Oily side chains gain from being buried, while charged ones resist leaving water unless they find a partner. A binder has to satisfy both on this target, a virulence factor domain-containing protein from Actinomycetota, where the site spans strands and helices and mixes the two kinds closely.

Target sequence: MGNRRRRKSELMIISWRDIPAQVTAESGDQREKLLLSDRFQHAIDRAATVAGLTETSAYVQEWRRHPEPLSGDLETELVALVRSLEERYDSDALESLVRNGGLAEDFADSQDTQDGPSGSGRQEKDQT

Starting nanobody: QVQLQESGGGLVQPGGSLRLSCAASGLSISLQMMSWYRQAPGKERELVATTAADDSGAQYADSVKGRFTISRDNAKNTVSLQMNSLKPEDTAVYYCNLLAQEGYSFDDYWGQGTQVTVSS

This is the structural model for those sequences.
Amino acid sequence: MGNRRRRKSELMIISWRDIPAQVTAESGDQREKLLLSDRFQHAIDRAATVAGLTETSAYVQEWRRHPEPLSGDLETELVALVRSLEERYDSDALESLVRNGGLAEDFADSQDTQDGPSGSGRQEKDQT
Amino acid sequence: QVQLQESGGGLVQPGGSLRLSCAASGLSISLQMMSWYRQAPGKERELVATTAADDSGAQYADSVKGRFTISRDNAKNTVSLQMNSLKPEDTAVYYCNLLAQEGYSFDDYWGQGTQVTVSS
Repeated sequence: MGNRRRRKSELMIISWRDIPAQVTAESGDQREKLLLSDRFQHAIDRAATVAGLTETSAYVQEWRRHPEPLSGDLETELVALVRSLEERYDSDALESLVRNGGLAEDFADSQDTQDGPSGSGRQEKDQT
Repeated sequence: QVQLQESGGGLVQPGGSLRLSCAASGLSISLQMMSWYRQAPGKERELVATTAADDSGAQYADSVKGRFTISRDNAKNTVSLQMNSLKPEDTAVYYCNLLAQEGYSFDDYWGQGTQVTVSS
């Protein structure tokens, strides 16, 4: 590895399209992860069906990583981010994502906007 | 246990080519996200190329688009990075990364790295 120790401390949200599934936290040699509750897993499965992405290779290509800053205590911030995601993505929010194939809605009927109103696709999470 | 071993690095002149290879053991790379990262001295590790179940969805950093090609051979359990038109700015340690998925849980695995030096 040589002298390659300038790694950032960070949180990482792993999502299927715009539906989160797991948060990973890394600081130095410490690494922890925490899965979101089962309702997120169920929403991802339903969204993949709605999007017609049920073949394994198409489904797997939609996993995304969304980094977040980690400046304080790793475990405290990991739990806090997971709790925030659980609160933000209530049942109505998840149903909207499922209805749109796992993508956040926009102002038009276009679904290729990743994290914003209308336009072509990009990361759709404004919190990441 | 899962292990990744890079090879194919070396010294090459600007404009030259190298092909990196990453052999995985302990886990099939089929249906797993495979990536190449690089880290130059004094810089943060950066993503170079990534591919998932097949190469149709490969993504590249802007700095390497059109010059680098990621490919996978699931039968040999390897992923490769063809690097053409190499520039001094491509000098770095290159790392293979496997993002292993079990259900909705993910774990990263990293190789030891292979040095690429582009210099006249």

All structures and changes in binding described here are computed, not measured. Residues are numbered sequentially along each chain, not by an antibody scheme. At the start, the nanobody's CDR3 loop lies against the target's strands, while CDR1 and CDR2 meet a helix. Each variant makes one replacement in the current lead and is compared with it.

Problem: What does S105T do to predicted binding?

Solution: It weakens it. Ser105 in CDR3 hydrogen-bonds to the target's Lys33 and rests against its Leu35. With threonine, the variant has no reliable pose. Since the hydroxyl survives, the added methyl branch may be what fits poorly.

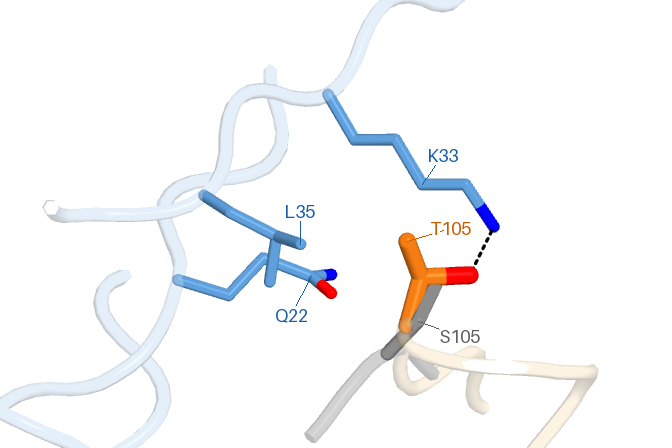
S105T near the target's Gln22, Lys33 and Leu35, with the old side chain gray, the new one orange and target residues blue. These views use one predicted model apiece and draw its polar contacts as dashes; the description keeps to bonds found in a majority of the models.

Problem: Does F106Y make the binder less sticky?

Solution: Yes, it is predicted to be less sticky. Phe106 in CDR3 lies against the target's Ile14 and Trp63, and its backbone hydrogen-bonds to Gln22 and Lys33. The tyrosine variant cannot be placed with confidence. Its hydroxyl adds length and polarity, which this oily spot may not accommodate.

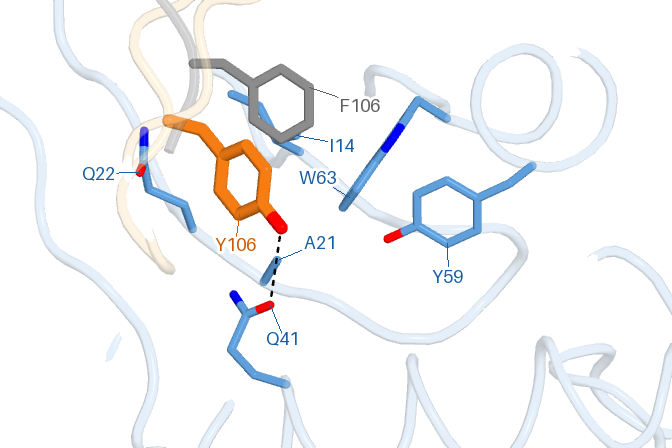
F106Y with the target's Ile14, Gln22 and Trp63.

Problem: How does L31W affect the bound state?

Solution: Its modelled stability is about the same. Leu31 in CDR1 touches the target's helix at Thr56, and tryptophan does likewise, although the pose shifts. The larger ring finds no new partner, and the starting design remains the lead.

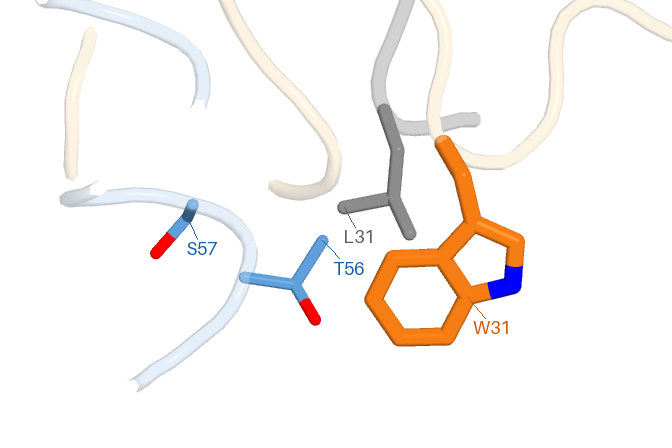
L31W beside the target's Thr56 and Ser57.

Problem: Would dropping G57R from the panel mean missing a better binder?

Solution: Yes, predicted binding is far stronger, and this variant becomes the current lead. Gly57 in CDR2 only grazes the target's Gln61, whereas arginine has a long side chain to lay against it. The neighbouring Ala53 and Asp54 gain backbone hydrogen bonds to Gln61, and the binder's framework Arg45 now touches the target's Lys8. The benefit probably comes in part from the whole loop seating better on the helix.

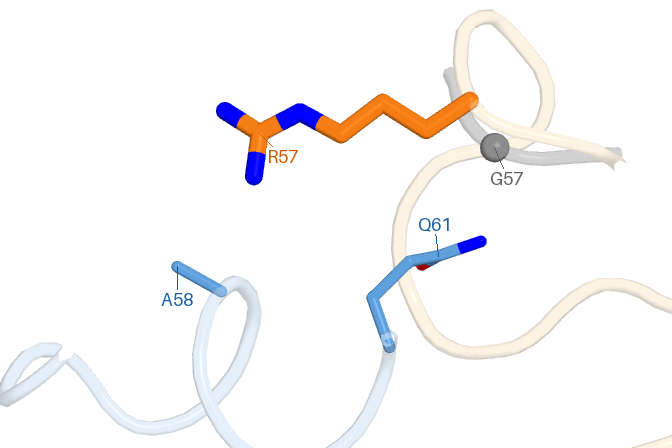
G57R with the target's Ala58 and Gln61.

Problem: How does D108W compare with the current lead?

Solution: It is predicted to outperform it, and takes over as lead. Asp108 in CDR3 makes a salt bridge with the target's Arg65 and a backbone hydrogen bond to Arg31. Tryptophan gives up the bridge but keeps the backbone bond, spreads across the target's Thr24, Glu26, Arg31 and Lys33, and hydrogen-bonds to Glu26. The binder's Ser35 and Trp110 also gain hydrogen bonds, to Arg65 and Glu26 respectively. Long charged side chains have hydrocarbon stems, and covering these appears to be worth more than the lost charge pair.

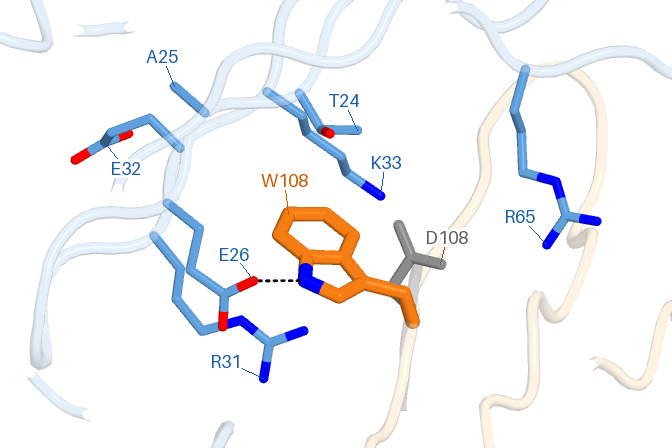
D108W with the target's Thr24, Glu26, Arg31, Lys33 and Arg65.

Problem: What is the call on L99D: keep, cut or indifferent?

Solution: Cut, as predicted binding worsens sharply. Leu99 in CDR3 sits against the target's Ile14 and Arg65. Aspartate forms a salt bridge with Arg65 but loses Ile14. The new bridge probably cannot repay both the missing hydrophobic contact and the cost of taking a carboxylate out of water.

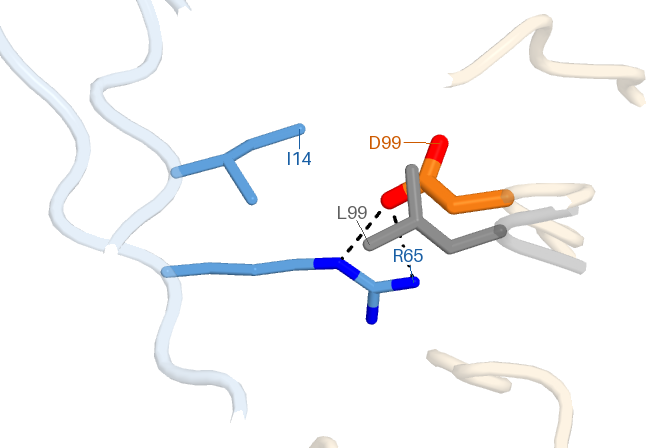
L99D with the target's Ile14 and Arg65.

Problem: What consequence does M33L have for binding?

Solution: Binding is expected to weaken. The binder's Met33, in CDR1, reaches both Trp63 and Arg65 on the target. Leucine keeps Trp63 and picks up Val60, but loses Arg65. A shorter, branched side chain seems less able to span this gap than flexible methionine.

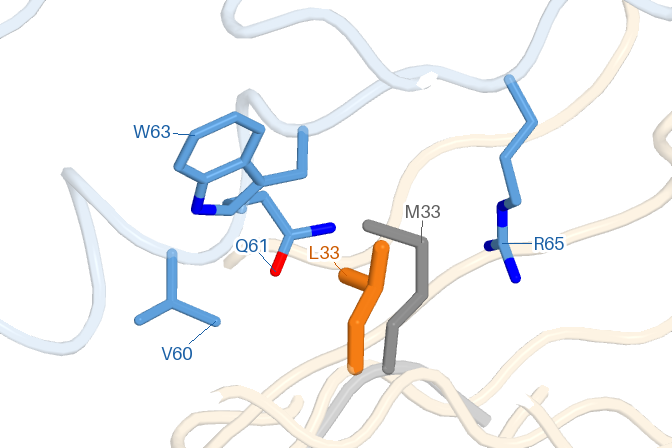
M33L with the target's Val60, Trp63 and Arg65.

Problem: With F106P, does the binder lose stickiness?

Solution: Yes, the prediction is a large loss. In the current lead, Phe106 nestles against the target's Ile14, Gln22 and Trp63, with backbone hydrogen bonds to Gln22 and Lys33. The proline variant yields no dependable pose. Proline removes both the aromatic ring and the backbone NH, so it could disrupt packing and hydrogen bonding together.

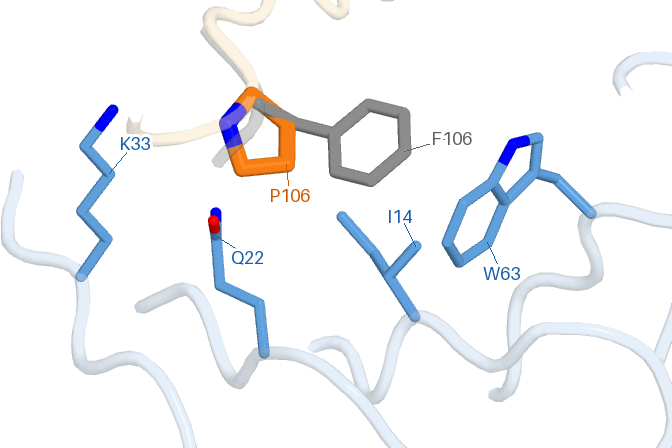
F106P laid onto the earlier design's pose, with the target's Ile14, Gln22, Lys33 and Trp63.

Problem: How would you characterise the impact of W108E on the bound state?

Solution: The modelled complex is destabilised. Glutamate makes salt bridges with the target's Arg31 and Arg65, but gives up tryptophan's broad packing and brings a negative charge close to the target's Glu26. The binder's Trp110 also loses its bond to Glu26, and its Arg45 leaves Lys8. Both acids have now ranked below tryptophan here, suggesting that coverage matters more than charge pairing.

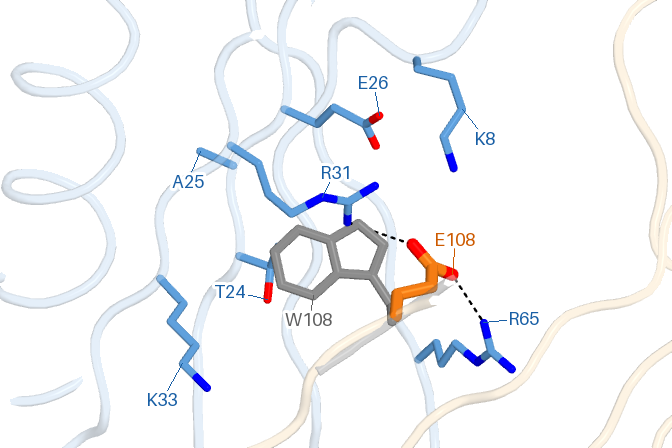
W108E with the target's Thr24, Glu26, Arg31, Lys33 and Arg65.

Problem: If Q101R were left off the panel, would a better binder be missed?

Solution: Yes, it is predicted to bind better and becomes the current lead. Gln101 in CDR3 both touches and hydrogen-bonds to the target's Trp63. Arginine keeps the contact without the hydrogen bond, while the binder's Tyr104 gains packing against Ile44 and Trp63. Arginine often lies favourably against aromatic rings, though the improvement may also come indirectly through Tyr104.

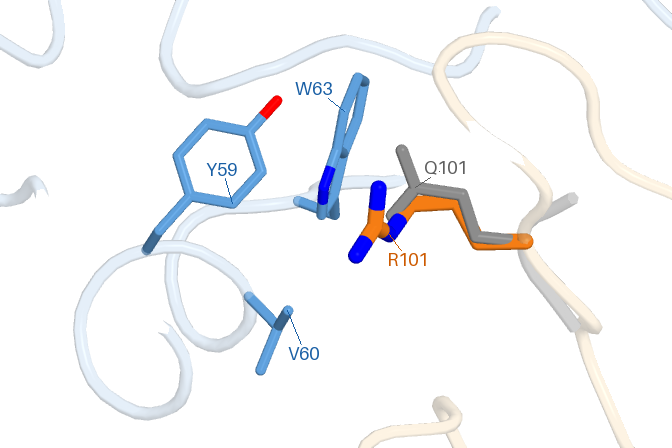
Q101R with the target's Tyr59, Val60 and Trp63.

Problem: How does M33I measure up against the current lead?

Solution: It is predicted to fall far short. Where the binder's Met33 bridges the target's Trp63 and Arg65, isoleucine leaves the complex without a trustworthy pose. It branches even closer to the backbone than leucine does, and the two results suggest that this position needs a slender side chain as well as an oily one.

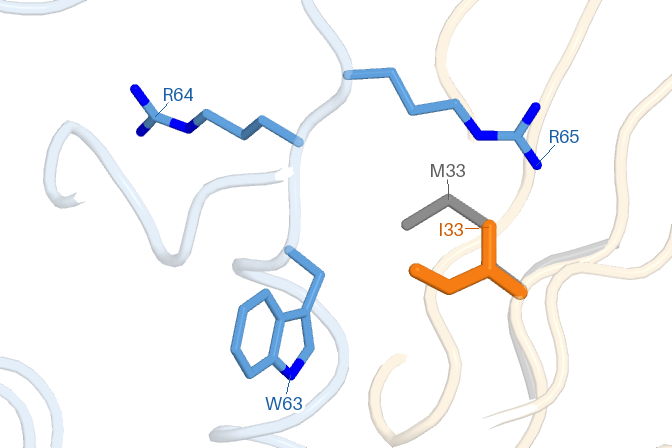
M33I laid onto the earlier design's pose, with the target's Trp63, Arg64 and Arg65.

Problem: Is S105I a keep, a cut or a matter of indifference?

Solution: It is a cut, because computed binding declines. Isoleucine retains serine's contact with the target's Leu35 but loses the hydrogen bond to Lys33. Farther off, the binder's Leu31 and Ala52 lose their contacts with Thr56 and Val60. Threonine and isoleucine both branch at the first side-chain carbon, so crowding is a plausible shared cause.

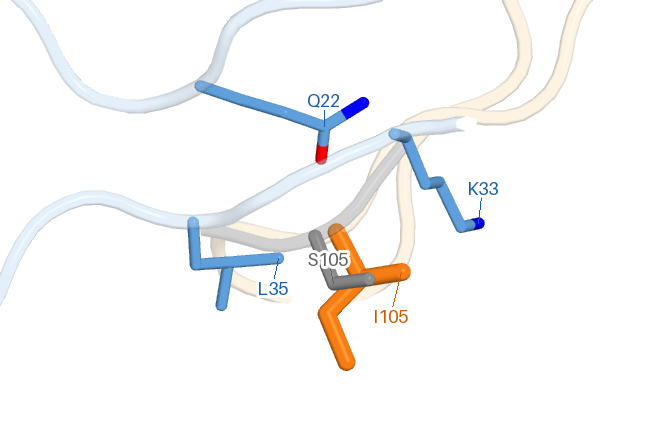
S105I with the target's Gln22, Lys33 and Leu35.

Problem: What happens to binding with F106G?

Solution: It becomes much weaker in the prediction, and no convincing pose emerges. Glycine could in principle keep the backbone hydrogen bonds to the target's Gln22 and Lys33, but it has nothing to set against Ile14 and Trp63, and it loosens the loop. Together with tyrosine and proline, this points to a close fit for the plain phenyl ring.

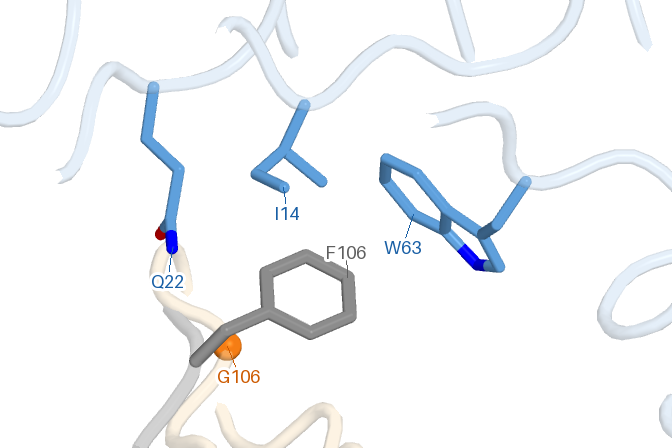
F106G with the target's Ile14, Gln22 and Trp63.

Problem: Is the L99Y variant less sticky toward the target?

Solution: Yes, it is expected to be far less sticky. Leu99 fits against the target's Ile14 and Arg65, while the tyrosine variant has no well-defined placement. The ring may be too large or its hydroxyl unwelcome. With aspartate also faring badly, the space seems to suit a medium-sized nonpolar group.

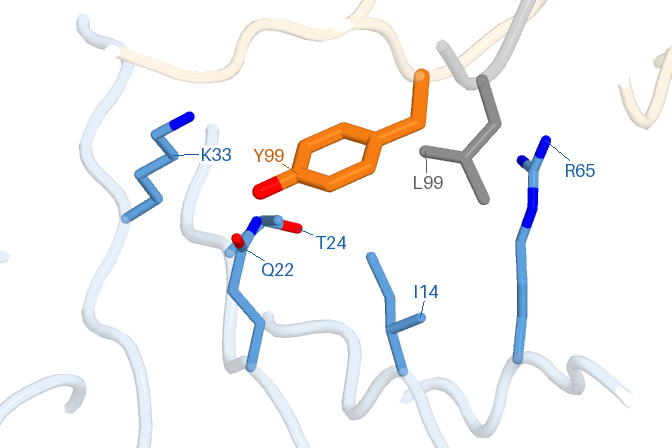
L99Y laid onto the earlier design's pose, with the target's Ile14, Gln22 and Arg65.

Problem: What effect does D54I have on the bound state?

Solution: It is strongly destabilised in the model. Asp54 in CDR2 makes a backbone hydrogen bond to the target's Gln61, which isoleucine only brushes. The binder's Leu31 and Ala53 lose contact with the target's Ser57, and Ala52 with Val60. Because the lost bond comes from the backbone, the side chain probably acts indirectly: aspartate often supports tight turns that isoleucine disfavours.

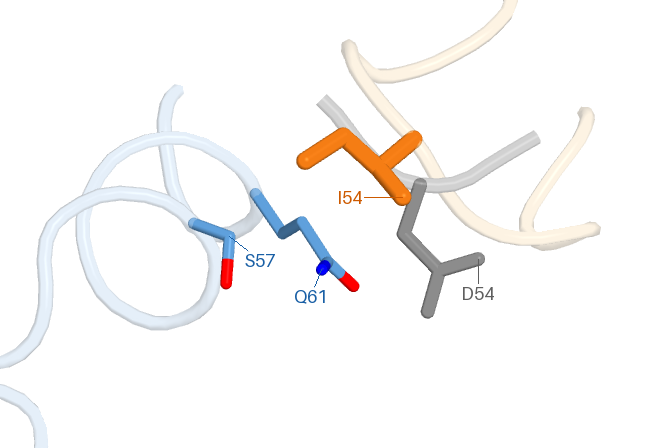
D54I with the target's Ser57 and Gln61.

The best design overall carries G57R/Q101R/D108W. It has a confidently modelled interface and is predicted to bind far better than the starting nanobody.

Final sequence: QVQLQESGGGLVQPGGSLRLSCAASGLSISLQMMSWYRQAPGKERELVATTAADDSRAQYADSVKGRFTISRDNAKNTVSLQMNSLKPEDTAVYYCNLLAREGYSFDWYWGQGTQVTVSS

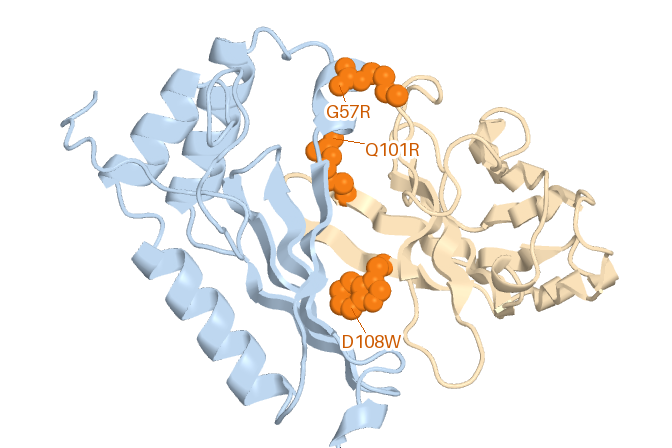
The final complex, with the target pale blue, the binder pale orange and the side chains that differ from the start as orange spheres.

The predictions favour a closely fitted hydrophobic centre over the target's Ile14, Trp63 and Arg65: phenylalanine at binder position 106, leucine at 99 and unbranched methionine at 33. Beside it, they favour a small serine at 105 to bond with the target's Lys33, and arginine at 101 against Trp63, which the binder's Tyr104 also touches.

Around that centre, the predicted gains come with larger side chains. Tryptophan at 108 covers the target's strands and bonds to Glu26. Arginine at 57 reaches the helix, forming a salt bridge with the target's Glu62 in the final model, while aspartate at 54 appears to hold CDR2 against Gln61. Extra bulk at binder position 31 makes little difference.

The predictions argue against branched side chains at binder positions 33, 54 and 105, tyrosine at 99 or 106, and removing the ring at 106. They also disfavour acids at 99 and 108, where salt bridges to the target's arginines do not appear to make up for lost packing.